Nanobody substitutions against ferrous iron transport protein A

Target, bacterial ferrous iron transport protein A: MAPIPLSEAPLHRPVIVAGYAGEDFAIERFRELGFTLGTVLVVRRRAPLGGSFEVECRGLRIGVRAEEAATIYVLIPNGNGSH

Starting nanobody: QVQLQESGGGLEQPGGSLRLSCATSGVAVDSLISGWYRQAPGKQRELVATFLDEDNRFYADFVEGRFTISRDNAKNTVYLQMNGLRPEDTAVYYCHAFRNLGGISPEGSYWGQGTQVTVSS

The site spans target strands carrying Ile16, Ala18, Tyr73 and Leu75, with neighbouring loops and helices. At the start, the binder's CDR2 rests on target Ile16, Ala18 and Leu37, and its CDR3 reaches the target's N-terminus and Leu75. Binder framework residues Arg45 and Leu47 form backbone hydrogen bonds with target Gly79 and Pro77, respectively. Numbering is sequential along each chain, not by an antibody scheme.

Every structure and outcome here is computed, and none comes from an experiment. Each round modifies the current lead, initially the starting nanobody, and is judged against it.

1. Is the V29I/N100I/G102R variant likely to gain or lose affinity for the target? Prediction: likely to gain affinity. In the binder's CDR3, Asn100 has no lasting contact, whereas Ile100 lies against target Gly19, Ala21 and Tyr73. Gly102 only grazes target Tyr20, but Arg102 rests on Ala21 and forms a salt bridge with Glu23. Position 29 in CDR1 has no stable contact either way. Added nonpolar contact and charge pairing plausibly both help, though neither is tested alone. This variant becomes the current lead.

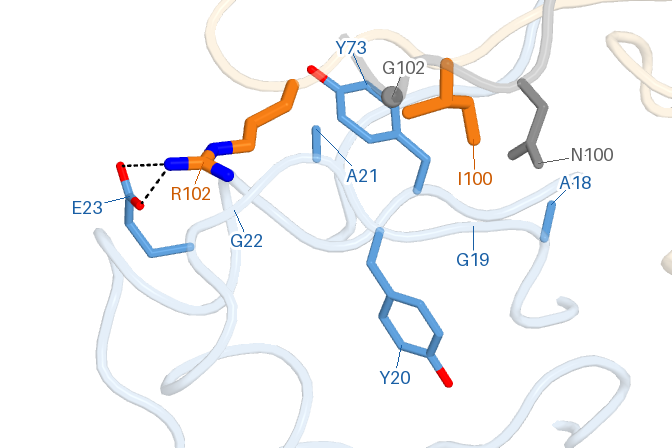
N100I and G102R near target Gly19, Ala21, Glu23 and Tyr73, with old side chains gray, new ones orange and target residues blue. In every panel, a dashed line is a polar contact in that particular model; the text follows the consensus of the predictions, so the two can differ.

2. In the computational model, does A28T/D53S/F58Y/P106T tighten or loosen the complex? Prediction: it loosens the complex greatly, leaving no reliable binding arrangement. In the lead, binder Phe58 sits on target Ile16, Pro106 sits on Tyr73, Asp53 brushes Leu37, and Ala28 makes no consistent contact. Adding hydroxyl groups at the nonpolar contacts of positions 58 and 106 may be costly, but no single substitution can be blamed.

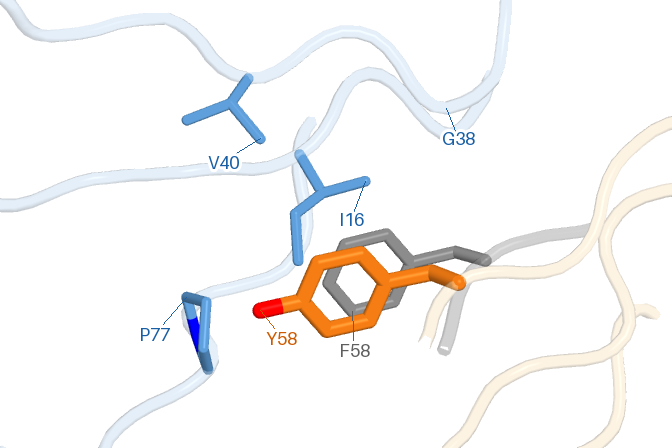
F58Y beside target Ile16, Gly38, Val40 and Pro77.

3. Characterise the binding outcome of N56V. Prediction: essentially unchanged binding. In the binder's CDR2, both Asn56 and Val56 lean on target Leu37. Valine might seem the more natural partner for leucine, but this spot appears to accept either a polar or a nonpolar side chain. The lead keeps Asn56.

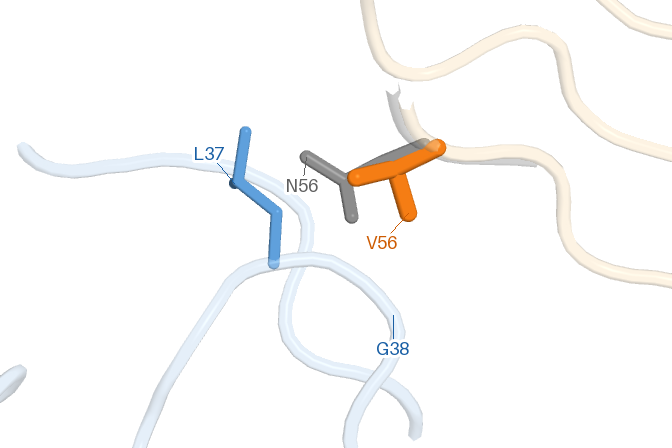
N56V beside target Leu37 and Gly38.

4. Is the L52I variant worse at binding than the current lead? Prediction: yes, much worse. Leu52 in the binder's CDR2 nestles against target Ala18 and Leu37, while the Ile52 variant cannot be placed with confidence. Isoleucine is equally large and similarly hydrophobic, but branches closer to the backbone, which suggests that shape matters here.

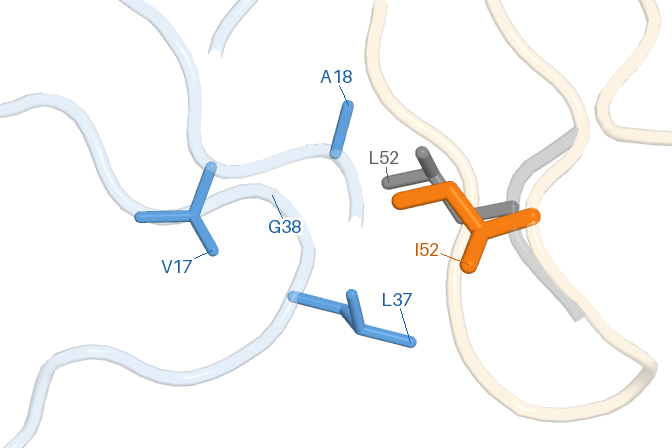
L52I, laid onto the earlier design's pose, near target Ala18 and Leu37.

5. What does L52I/S105N/S109N do to the strength of the complex? Prediction: weakens it severely. In the lead's CDR3, Ser105 skims target Tyr73 and Ser109 touches Ala2, but the variant has no dependable placement. Because L52I alone has the same effect, this round says little about the asparagines, except that they do not rescue it.

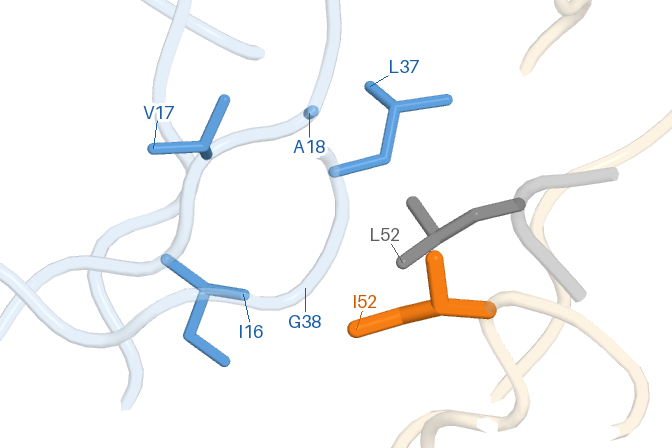
L52I among target Ile16, Ala18, Leu37 and Gly38.

6. Does D53S/N56V/S105N/E107V improve recognition of the target? Prediction: yes, recognition improves. Binder Asn105 hydrogen-bonds through its backbone to target Tyr73, which Ser105 only skimmed. Val107 settles on target Pro3 and Tyr73, nonpolar surfaces with which the charged Glu107 made no lasting contact. Ser53 and Val56 touch target Leu37 only lightly.

Elsewhere, binder Leu47 and Thr50 gain contact with target Leu75 and Arg102 bonds to the Gly22 backbone, while Leu52 leaves Leu37. Since N56V alone was neutral, the CDR3 changes are the likelier source of the gain, although they are not isolated. All four substitutions enter the current lead.

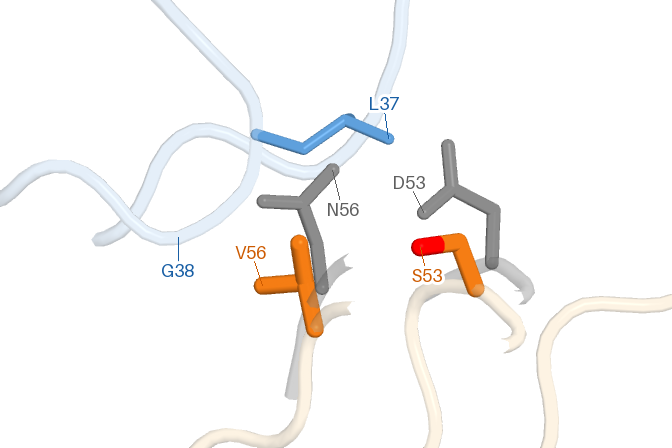
N56V and D53S near target Leu37 and Gly38.

7. Is the T50S/V56A/I100V/G103S variant likely to gain or lose affinity? Prediction: likely to lose a great deal. Binder Ser50 hardly reaches target Leu75, where Thr50 sat snugly, and Val100 loses the hold that Ile100 had on Gly19, Ala21 and Tyr73. Ser103 lacks Gly103's backbone hydrogen bond with target Ala21, and Arg102's bond to Gly22 also disappears. Binder Ala56 and Leu52 now rest on target Leu37, evidently without compensating. Shorter side chains at 50 and 100 and the loss of glycine's flexibility could each contribute.

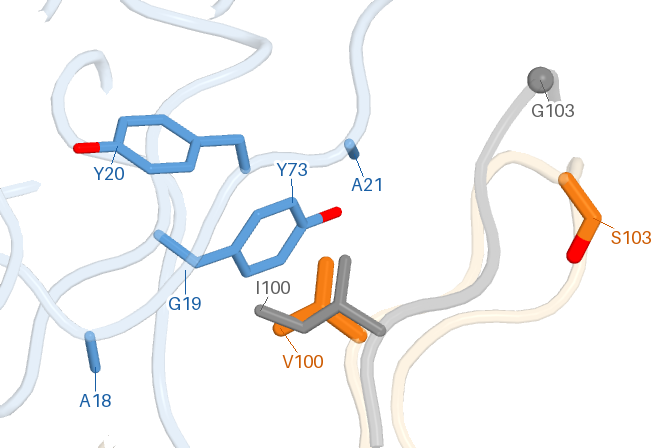
I100V and G103S near target Gly19, Tyr20, Ala21 and Tyr73.

8. In the model, does T50E/F58Y/F98E tighten or loosen the complex? Prediction: it loosens the complex drastically, and no credible arrangement emerges. In the lead, binder Thr50 meets target Leu75, Phe58 covers Ile16 and Pro77, and Phe98 in CDR3 spans Pro3, Ala18 and Leu75. Burying glutamates on this nonpolar surface would strip water from their charges with little in return. That is a likely explanation, though the tyrosine may share the blame.

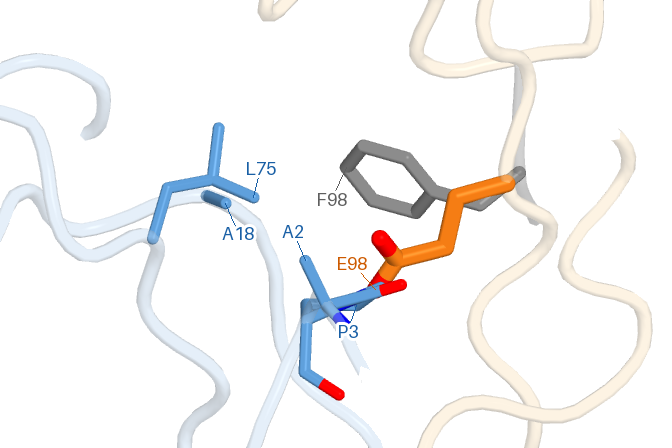
F98E, laid onto the earlier design's pose, near target Pro3, Ala18 and Leu75.

9. Characterise the binding outcome of L52I in the lead from round 6. Prediction: heavily impaired binding. The complex can be modelled this time, and binder Ile52 contacts target Leu37 instead of Ala18, the partner of Leu52. With the same penalty appearing in two backgrounds, leucine's fit against Ala18 seems to be what counts.

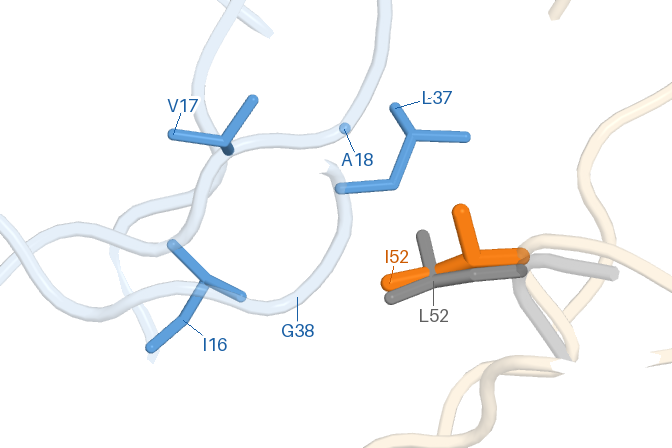
L52I among target Val17, Ala18, Leu37 and Gly38.

10. Is the F58L/F98R/G103A variant worse at binding than the current lead? Prediction: yes, far worse, with no trustworthy placement on the target. The binder gives up the rings that cover target Ile16 and Pro77 (Phe58) and Pro3, Ala18 and Leu75 (Phe98), along with the glycine that bonds to Ala21. A positive charge probably suits the nonpolar patch at 98 no better than a negative one, but the three effects cannot be separated.

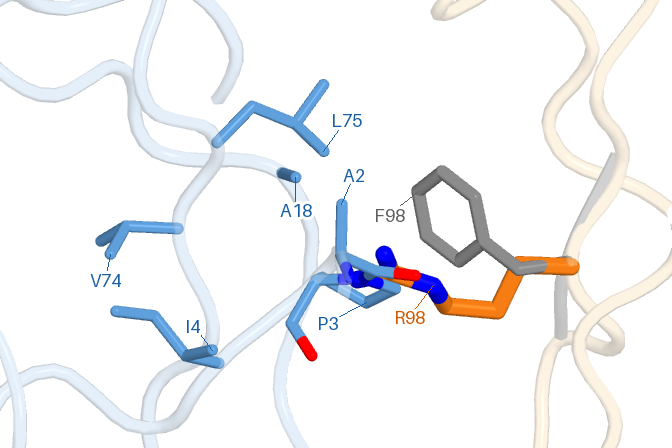
F98R, laid onto the earlier design's pose, near target Pro3, Ala18 and Leu75.

11. What does F58L alone do to the strength of the complex? Prediction: weakens it greatly. Binder Leu58 keeps target Ile16 but does not reach Pro77 as Phe58 does. Binder Leu47 and Thr50 also lose target Leu75, and Arg102 loses its bond to Gly22. A new hydrogen bond from binder Tyr37 to the target's Met1 backbone does not make up the difference. The broad phenyl ring appears to help seat the whole interface, and its loss could by itself account for round 10.

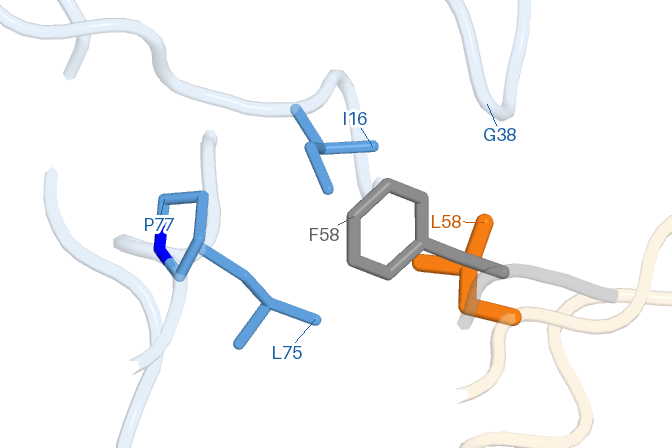
F58L near target Ile16, Leu75 and Pro77.

12. Does T50S/F98I/L101F/G103L improve recognition of the target? Prediction: no, recognition worsens sharply, and the binder's position becomes uncertain. In the lead, binder Thr50 and Phe98 share target Leu75, while Leu101 brushes Ala21 and Gly103 bonds to its backbone. Isoleucine keeps position 98 hydrophobic but lacks the flat ring, and bulkier residues at 101 and 103 might crowd the loop. Any of the four could be responsible.

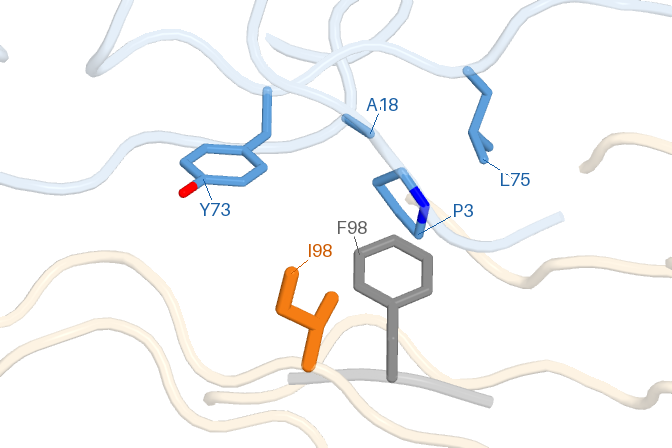
F98I near target Pro3, Ala18, Tyr73 and Leu75.

13. Is the I100F variant likely to gain or lose affinity? Prediction: likely to lose affinity. Binder Phe100 retains Ile100's contacts with target Gly19, Ala21 and Tyr73 and adds Tyr20, while Pro106 gains target Pro3. However, binder Leu47 loses target Leu75, Phe98 loses Ala18, and Val107 loses Pro3. The larger ring seems to win local contact by unsettling the fit elsewhere.

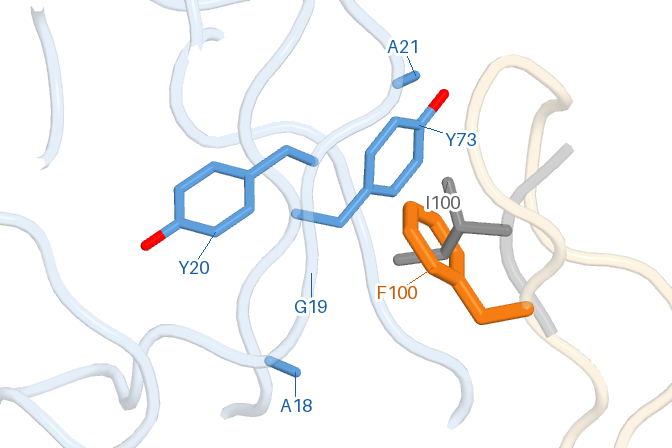
I100F near target Gly19, Tyr20, Ala21 and Tyr73.

14. In the model, does T50N/S53Y/F98K tighten or loosen the complex? Prediction: it loosens the complex so much that no convincing arrangement remains. Binder Thr50 and Phe98, both partners of target Leu75, become an amide and a charged residue, and Ser53, at the edge of target Leu37, becomes bulky. Disruption of the nonpolar contact around Leu75 would fit the other variants at 50 and 98, though Tyr53 may also contribute.

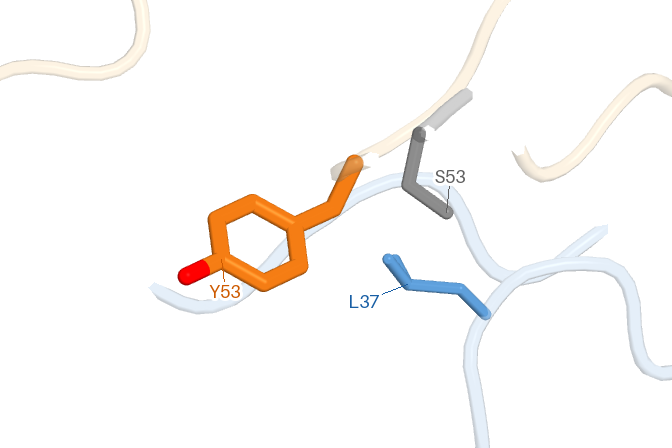
S53Y, laid onto the earlier design's pose, beside target Leu37.

15. Characterise the binding outcome of I33N. Prediction: severely impaired binding, with no reliable placement. Ile33 in the binder's CDR1 makes only glancing contact with target Ala18, so its contacts do not explain an effect this large. It may support neighbouring binder side chains in a way that polar asparagine cannot.

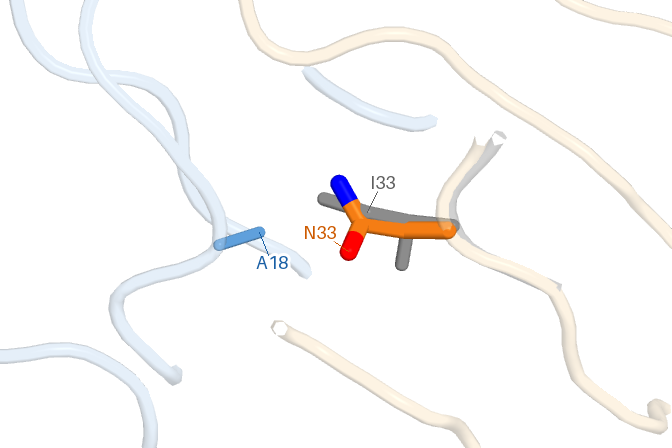
I33N, laid onto the earlier design's pose, beside target Ala18.

16. Is the P106R variant worse at binding than the current lead? Prediction: no, it is better. In the current lead, Pro106 has no persistent target contact, and Arg106 itself only grazes target Tyr73. The gains appear next door, where binder Asn105 now rests on target Ala21 and adds hydrogen bonds to Tyr73 and the Ala70 backbone. Removing proline's constraint may let CDR3 settle more closely, although round 2 gives no assurance that any replacement would do. This variant becomes the lead.

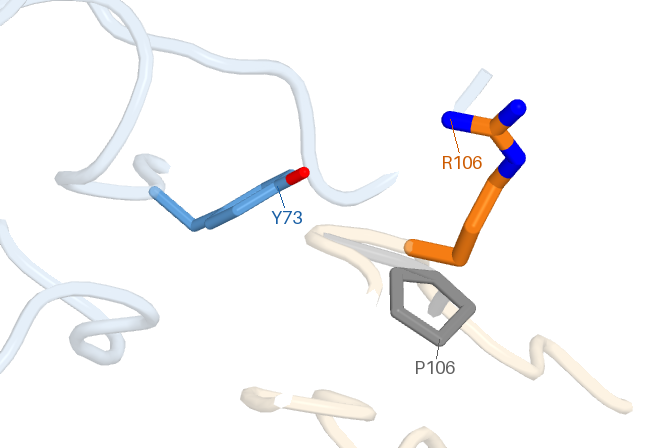
P106R beside target Tyr73.

The best design overall carries V29I/D53S/N56V/N100I/G102R/S105N/P106R/E107V. It has a confidently modelled interface and is predicted to bind far better than the starting nanobody.

Final sequence: QVQLQESGGGLEQPGGSLRLSCATSGVAIDSLISGWYRQAPGKQRELVATFLSEDVRFYADFVEGRFTISRDNAKNTVYLQMNGLRPEDTAVYYCHAFRILRGINRVGSYWGQGTQVTVSS

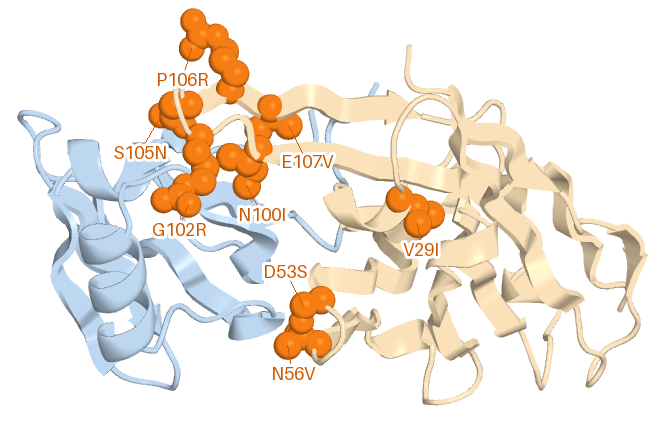
The final complex, with the target pale blue, the binder pale orange and side chains that differ from the start as orange spheres.

The predictions favor a binder that covers the target's nonpolar strand surface with closely fitting side chains. Binder Phe58 spans target Ile16 and Pro77, Leu52 fits Ala18, and Phe98 bridges Pro3, Ala18 and Leu75, with Thr50 and Leu47 also on Leu75. Position 100 favors isoleucine over phenylalanine against target Gly19 to Ala21 and Tyr73, and valine suits position 107 against Pro3 and Tyr73.

Around this core, the predictions favor polar partners. In the final model, binder Arg102 bonds to the target's Gly22 backbone and forms its salt bridge with Asp24, while Asn105 bonds to Ala70 and Tyr73, helped by arginine in place of proline at 106. Framework Leu47 keeps its backbone bond to target Pro77. Position 56 appears tolerant.

The substitutions most clearly to avoid are L52I, F58L and I33N, each predicted to be very costly alone. The predictions also disfavor replacing Thr50, Phe98 or Gly103, especially by placing charge against target Leu75, although those positions are changed only in combinations.